# Side-chain requirements of a minibinder against an Imm70 family immunity protein

The starting design is a helical minibinder of 84 residues that lies against a mostly helical face of its target, an Imm70 family immunity protein from Actinomycetes. All structures and binding effects described here are computed, and none has been measured.

Target sequence: MLESTDGQRLLDLGGHELTHSILSIVTVHLQSLLPQVPLAVQFLRFGTCAASDAQETARQLNLVRDALAQVSPEDAIWDLNDRTVLPPWTGNLSPIVTSCANLYTTSDGRDLLWELVVLLTYASVVETSVRVID

Starting binder sequence: MTREELIAFIQRLLAGERFSREEVESVLRQVYERSPKLREMMSFEQLMRLYEEYAANGGDPVTLEAEVFAALLRHNIRVLRAEA

Co-folded model of the target and the binder:
């Protein structure tokens, strides 16, 4: 679960598997993007972002989203560390999914990558940090 | 619209006054064009997506999108006033 440090906004990811899968796709299919998005990678990996980095992290995450829009959802990678584990939606992909950019959802069914951008935008505007809550 | 007119519109919108989508879109585009920081953070399409959540909830900040929309507009009121 991700929360702004002021405790006002929470985003329930349901676990780290979704952000790990996003990083797996970038690492395998979009490797040339990695030098351009170090803050987005750090955020997706660790779930933290200082207030001063929030605007740039949001910008980098939008670059990740734009690049993922070019990756077929059938090419999604669930776990780079064990490529035999298939995504849980295998054989049951929603017809509204058009790419890896809109493939992931929050626990309450919202577009995960969009909600992460919105959370970081909040953090930038109100000058607060983001962190994982247990 | 003038700076003062944009500020007044935004204040009325955040106070719950209803406007057509076309009126809001026109005002938001003018704010967007005047705000380099906002343009760096998101596309105009993304800003309109935040507005649509805000409007769908009647201006109630029950979702993150609605809260961010209101926060962005409050920030831009401050920016517009500082330019005067």
């Amino acid at each position: 679960m991700l929360e702004s440090t002021d405790g006002q906004r929470l985003l329930d990811l349901g676990g780290h598997e979704l952000t790990h899968s996003i990083l797996s796709i970038v690492t395998v299919h979009l490797q040339s993007l990695l030098p351009q998005v170090p803050l987005a990678v750090q955020f997706l990996r660790f779930g933290t972002c200082a207030a001063s980095d929030a605007q740039e992290t949001a910008r980098q995450l939008n670059l990740v989203r734009d690049a993922l829009a070019q990756v077929s959802p059938e090419d999604a990678i669930w776990d780079l560390n064990d490529r035999t584990v298939l995504p849980p939606w295998t054989g049951n992909l929603s017809p509204i999914v058009t790419s890896c950019a809109n493939l992931y959802t929050t626990s309450d069914g919202r577009d995960l990558l969009w909600e992460l951008v919105v959370l970081l935008t909040y953090a930038s505007v109100v000058e607060t940090s983001v962190r994982v809550i247990d | 619209m003038t700076r003062e007119e944009l500020i007044a519109f935004i204040q009325r919108l955040l106070a719950g006054e209803r406007f057509s989508r076309e009126e809001v879109e026109s005002v938001l585009r003018q704010v967007y064009e005047r705000s380099p920081k906002l343009r760096e953070m998101m596309s105009f399409e993304q800003l309109m997506r935040l507005y649509e959540e805000y409007a769908a909830n009647g201006g109630d900040p029950v979702t993150l999108e609605a809260e961010v929309f209101a926060a962005l507009l409050r920030h831009n009121i401050r920016v517009l006033r500082a330019e005067a």

Binder helix 3 meets target Gln55 and Asn62, and the following loop touches target Thr121. Helix 4 covers target Trp114. Helix 5 runs along a largely nonpolar strip formed by target Val118, Thr121, Tyr122 and Val125, and makes salt bridges to target Arg9 and Arg110. Each candidate derives from, and is compared with, the best design so far, called the reference.

## Helix 5 and its surroundings

The first candidate combines Asp60Ile, in a loop, with Val79Glu, in helix 5. Neither original residue has a lasting contact with the target. Introducing the pair leaves predicted affinity about the same, and the reference stands. The new side chains also stay clear of the target, which probably explains the indifference.

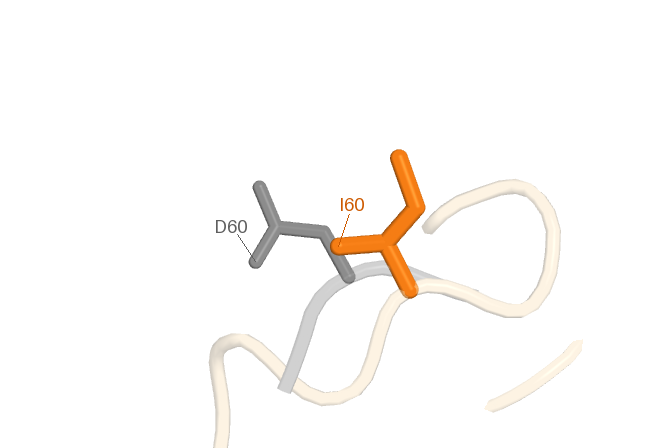
Asp60Ile, with no target residue near enough to draw; close-ups show the old side chain in gray, the new one in orange and target residues in blue. Each close-up shows one of several predicted models, with close polar atoms joined by dashes; the text goes by what most predictions agree on, which may be fewer bonds.

Leu64Ile and Glu67Arg alter the early part of helix 5. Leu64 touches target Arg9, Val118 and Leu119, while Glu67 rests against target Tyr122 and forms the salt bridge to Arg9. The calculations point to a loss in affinity. The variant cannot be placed reliably, but exchanging a salt bridge for two neighboring positive charges is a plausible cause.

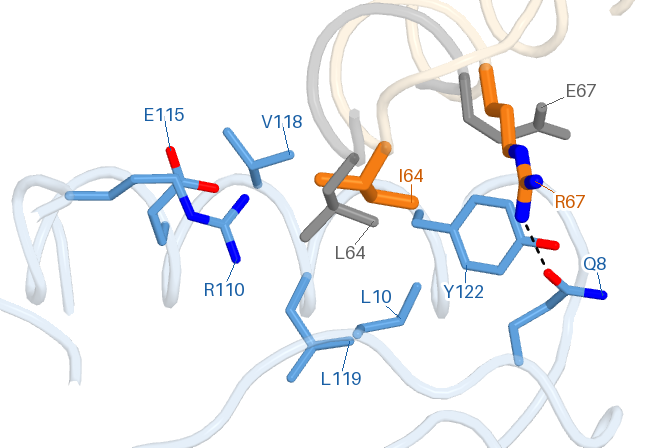
Leu64Ile and Glu67Arg, with target residues including Val118, Leu119 and Tyr122.

Leu64Val and Glu67Trp act on the same nonpolar contacts and salt bridge. Next to the reference, this variant is predicted to bind far worse. Its position on the target is uncertain. Valine has less reach than leucine and tryptophan is bulky and uncharged, so either could be responsible.

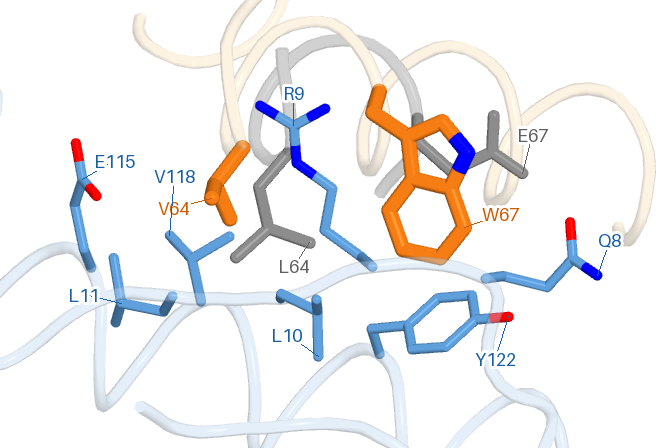
Leu64Val and Glu67Trp, with target residues including Arg9, Val118 and Tyr122.

Val68Tyr changes a helix 5 residue seated among target Val118, Thr121 and Tyr122. Under this mutation, computed binding is far worse. No dependable arrangement of the complex emerges, and the likely reason is that a space suited to valine cannot hold a phenol ring.

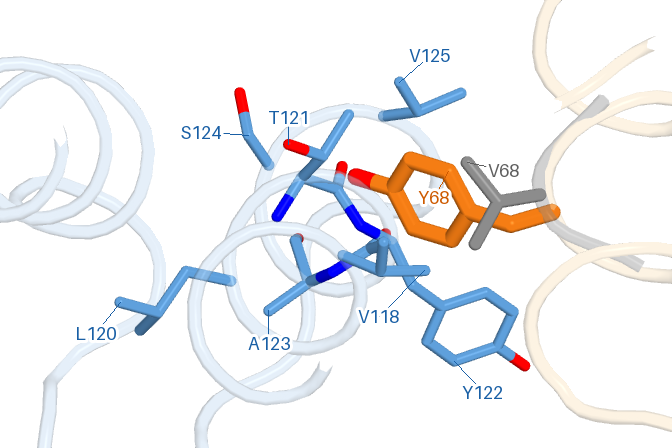
Val68Tyr laid onto the earlier design's pose, near target Val118, Thr121, Tyr122 and Val125.

Met42Leu changes the loop residue touching target Thr121, and Glu65Pro accompanies it in helix 5. Glu65 forms a salt bridge to target Arg110, hydrogen-bonds to Trp114 and touches Val118, but lies near the like charge of target Glu115. The prediction is enhanced binding, and both mutations enter the reference. Leu42 only grazes target Val117 and Thr121, while Pro65 lies against target Arg110 and Glu115. Binder Thr63 gains contact with Arg110, and binder Glu67 loses contact with target Tyr122. Proline removes a repulsion and is often tolerated near the start of a helix, but the gain cannot be assigned to either mutation alone.

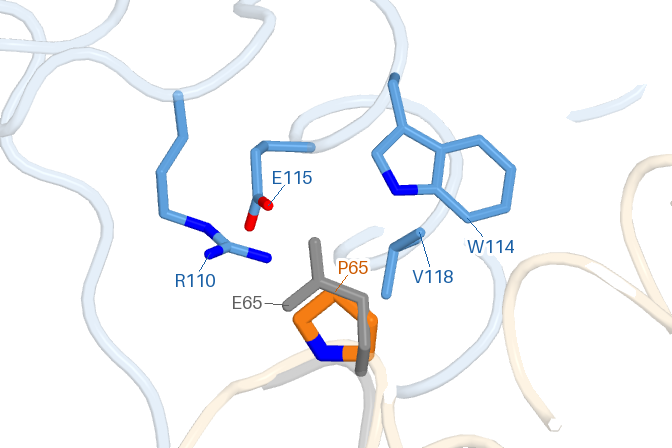
Glu65Pro beside target Arg110, Trp114, Glu115 and Val118.

Pro65Phe replaces that proline beside target Arg110 and Glu115, and Glu67Asp shortens the partner of target Arg9. Introducing them lowers predicted affinity sharply. The new contacts cannot be read with confidence; phenylalanine may crowd the site, or aspartate may fall short of the arginine.

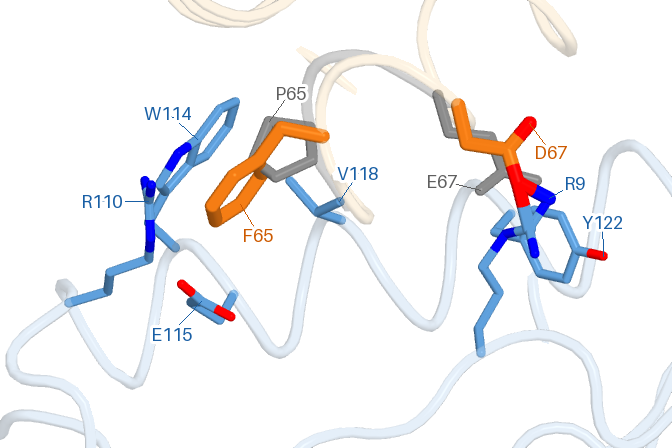
Pro65Phe and Glu67Asp, with target residues including Arg9, Arg110 and Glu115.

## Helix 3, the loops and neighboring contacts

Met41Ala trims a helix 3 residue that touches target Gln55 and Thr121 and makes a backbone hydrogen bond to target Asn62. A gain in affinity is expected, and the mutation is carried forward. Ala41 keeps only the hydrogen bond. Binder Lys37 leaves target Gln55 for a salt bridge with target Glu127, and binder Glu40 settles against Gln55. The smaller side chain may let helix 3 seat more favorably.

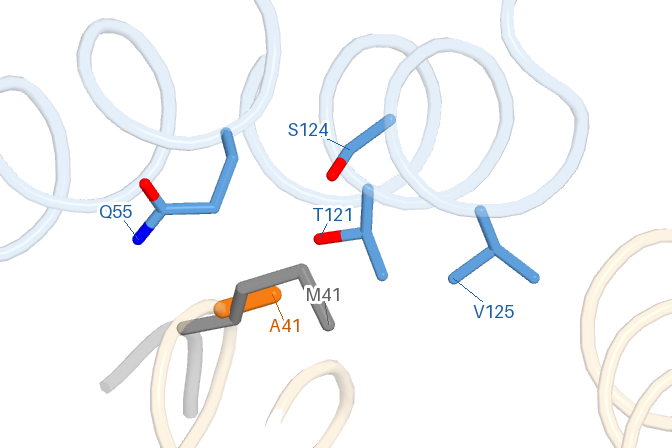
Met41Ala facing target Gln55, Thr121, Ser124 and Val125.

Glu40Tyr is paired with Arg49Tyr in helix 4. Glu40 touches target Gln55 and bonds to it through the backbone. Arg49 lies on target Trp114 and forms a salt bridge to Asp111, although target Arg65 is close. Compared with the reference, the variant binds far worse in the model. Tyr40 touches target Gln55, Glu56 and Arg59 and hydrogen-bonds to the latter two. Tyr49 stays on Trp114 without the salt bridge, and binder Glu53 loses its hydrogen bond to that tryptophan. The losses on helix 4 may outweigh the additions on helix 3.

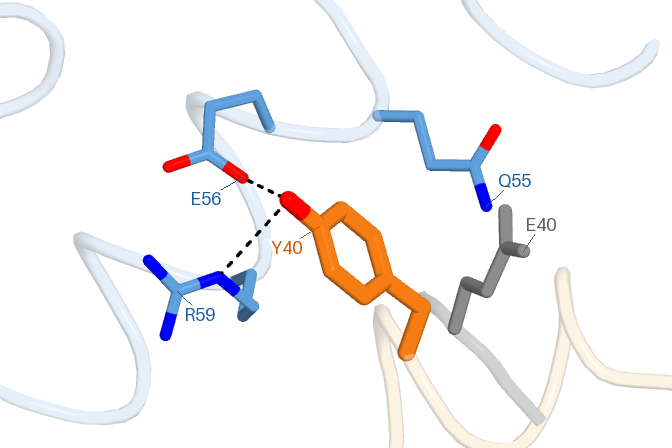
Glu40Tyr with target Gln55, Glu56 and Arg59.

Thr63Lys changes the loop residue that rests against target Arg110. With this mutation, predicted binding is far worse. The lysine puts a positive charge near the arginine, so repulsion probably replaces a useful contact.

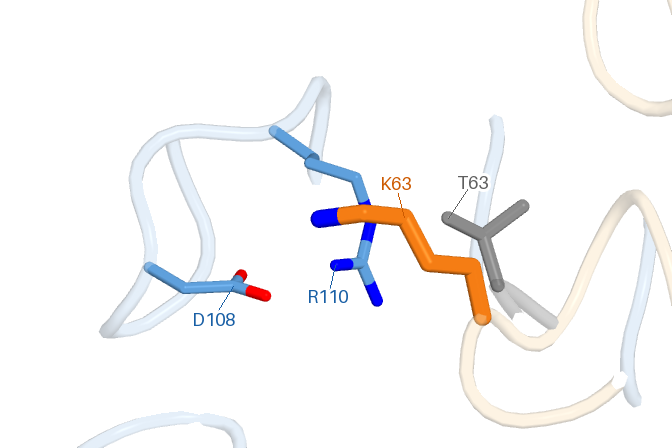
Thr63Lys near target Asp108 and Arg110.

Glu40Thr returns to the position beside target Gln55, while Leu72Ile alters a helix 5 contact with target Val125. The computed result is greatly enhanced binding, and this candidate becomes the reference. Thr40 touches target Gln55 and Arg59, and Ile72 remains on Val125. Binder Ala41 now reaches target Gln55 and Thr121, and binder His75 hydrogen-bonds to the backbone of Val125. Both helices appear to fit more closely, though the share of each mutation is unknown.

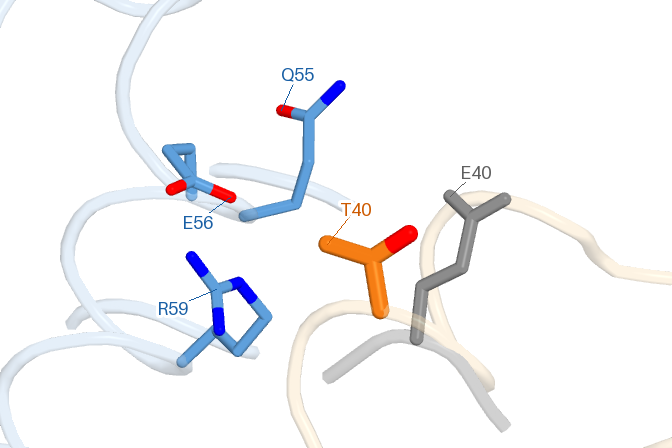
Glu40Thr with target Gln55, Glu56 and Arg59.

Leu42Tyr and Val68Leu enlarge two residues, the first touching target Thr121 and the second target Val118 and Tyr122. Introducing them greatly lowers modelled affinity. The binder has no well-defined placement, so crowding at either position is only a conjecture, albeit one consistent with Val68Tyr.

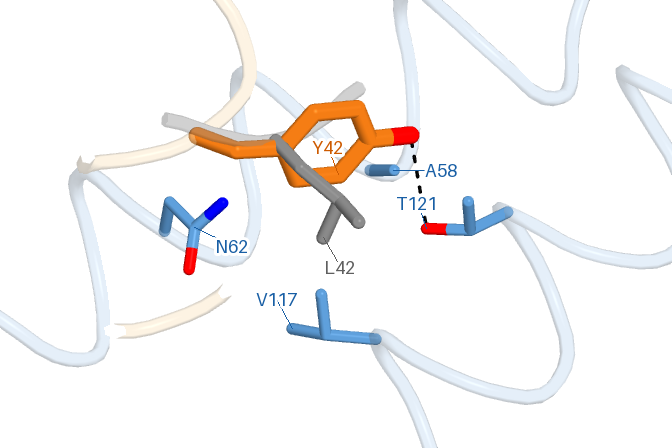
Leu42Tyr among target Ala58, Asn62, Val117 and Thr121.

Ala41Leu changes the residue facing target Gln55, Asn62 and Thr121, and Arg49Lys changes the partner of target Asp111 and Trp114. The expectation is a large loss in affinity. Leu41 adds contact with target Ser124 but loses the backbone bond to Asn62, and Lys49 loses the salt bridge while staying near target Arg65. Binder Lys37 trades target Glu127 for the backbone of Ser124, and binder Glu53 and Ile72 part from target Trp114 and Val125, respectively. Leucine may displace helix 3, and lysine may be unable to reproduce arginine's geometry.

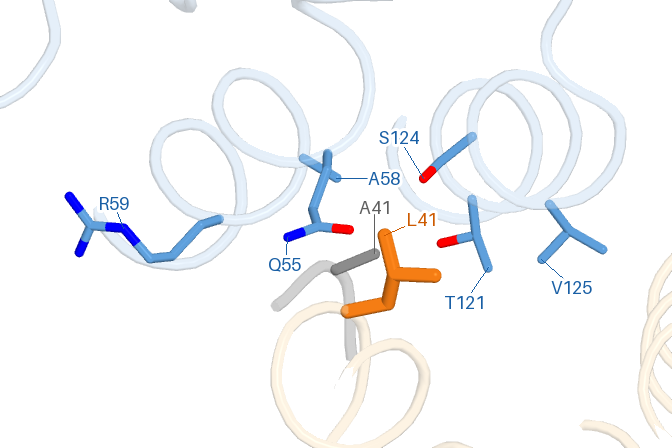
Ala41Leu, with target residues including Gln55, Thr121 and Ser124.

Leu42Val alone modifies the loop contact with target Thr121. Relative to the reference, the variant is predicted to bind far worse. Valine still touches Thr121, while target Gln55 loses binder Ala41 and gains binder Lys37 and Thr40. These modest shifts do not explain so large an effect.

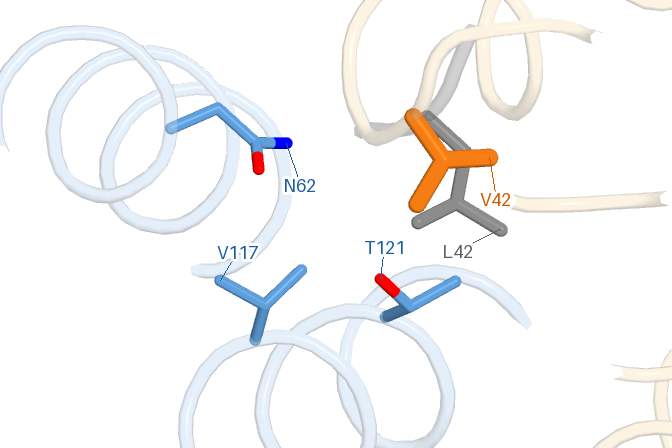
Leu42Val near target Asn62, Val117 and Thr121.

## Around target Trp114

Pro65Glu restores the starting residue where proline now touches target Glu115, and Val79Lys changes a position outside the interface. Under these mutations, computed binding is essentially unaffected, and the reference is kept. Lys79 makes no lasting contact. Glu65 regains its bonds to target Arg110 and Trp114, along with its unfavorable proximity to Glu115. Binder Arg49 and Glu53 lose their bonds to target Asp111 and Trp114, so gains and losses may cancel.

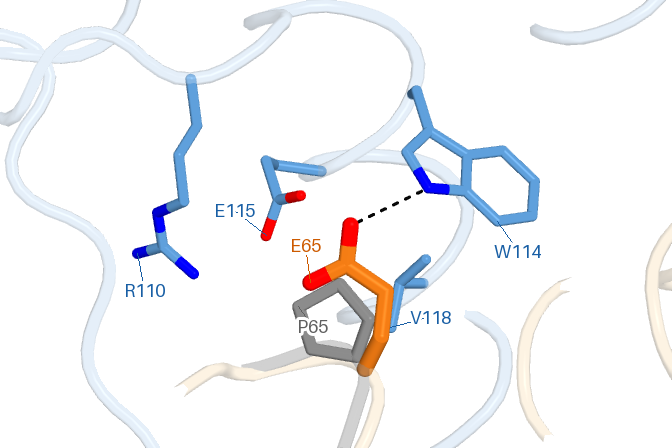
Pro65Glu beside target Arg110, Trp114, Glu115 and Val118.

Pro65Glu, again beside target Glu115, is next combined with Tyr51Trp at a helix 4 position that does not engage the target. The prediction is no real change in binding, and neither mutation is retained. Trp51 stays out of contact and the same exchange of polar bonds recurs. Glutamate and proline thus seem comparable here, which cautions against crediting the earlier gain to proline.

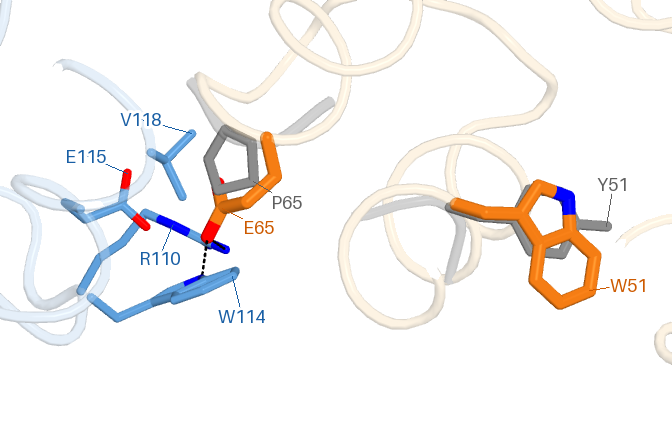
Pro65Glu and Tyr51Trp, with target Arg110, Trp114, Glu115 and Val118.

Leu42Tyr, at the contact with target Thr121, is joined by Arg49Gln, at the contact with target Asp111 and Trp114. Introducing both lowers predicted affinity steeply. The modelled complex is too uncertain to interpret, but tyrosine may be too large for its site, and neutral glutamine cannot form a salt bridge.

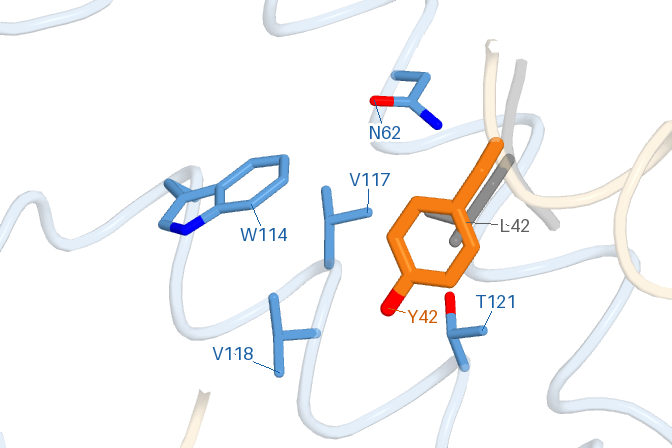
Leu42Tyr, with target residues including Asn62, Trp114 and Thr121.

## The interface as a whole

The best design carries Glu40Thr, Met41Ala, Met42Leu, Glu65Pro and Leu72Ile. It is predicted to bind far better than the starting design, and its interface is modelled with confidence.

Final binder sequence: MTREELIAFIQRLLAGERFSREEVESVLRQVYERSPKLRTALSFEQLMRLYEEYAANGGDPVTLPAEVFAAILRHNIRVLRAEA

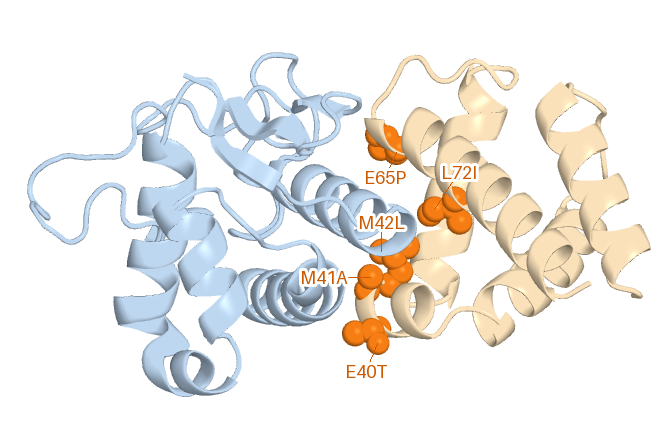
The final complex, with the target in pale blue, the binder in pale orange and side chains that differ from the start as orange spheres.

Along helix 5, the predictions favor aliphatic side chains of matched size: Leu64 against target Arg9 and Glu115, Val68 against target Val118 and Tyr122, and Ile72, supported by His75, against target Val125. On helix 3 and its loop, they favor small residues at positions 40 and 41, facing target Gln55, and leucine at 42, facing target Thr121. The evidence is most direct for binder Ala41, Leu42 and Val68, where single mutations isolate the effect.

The favored designs also pair binder Glu67 with target Arg9, Arg49 with target Asp111 and Lys37 with target Glu127, while binder Gln46, Leu50 and Glu53 surround target Trp114, although none of these binder residues is tested alone. Position 65 accepts proline or glutamate, and positions 51, 60 and 79 appear to matter little. The predictions argue against added bulk at 41, 42 or 68, valine at 42, a positive charge at 63, and substitutions that give up the salt bridges at 49 or 67.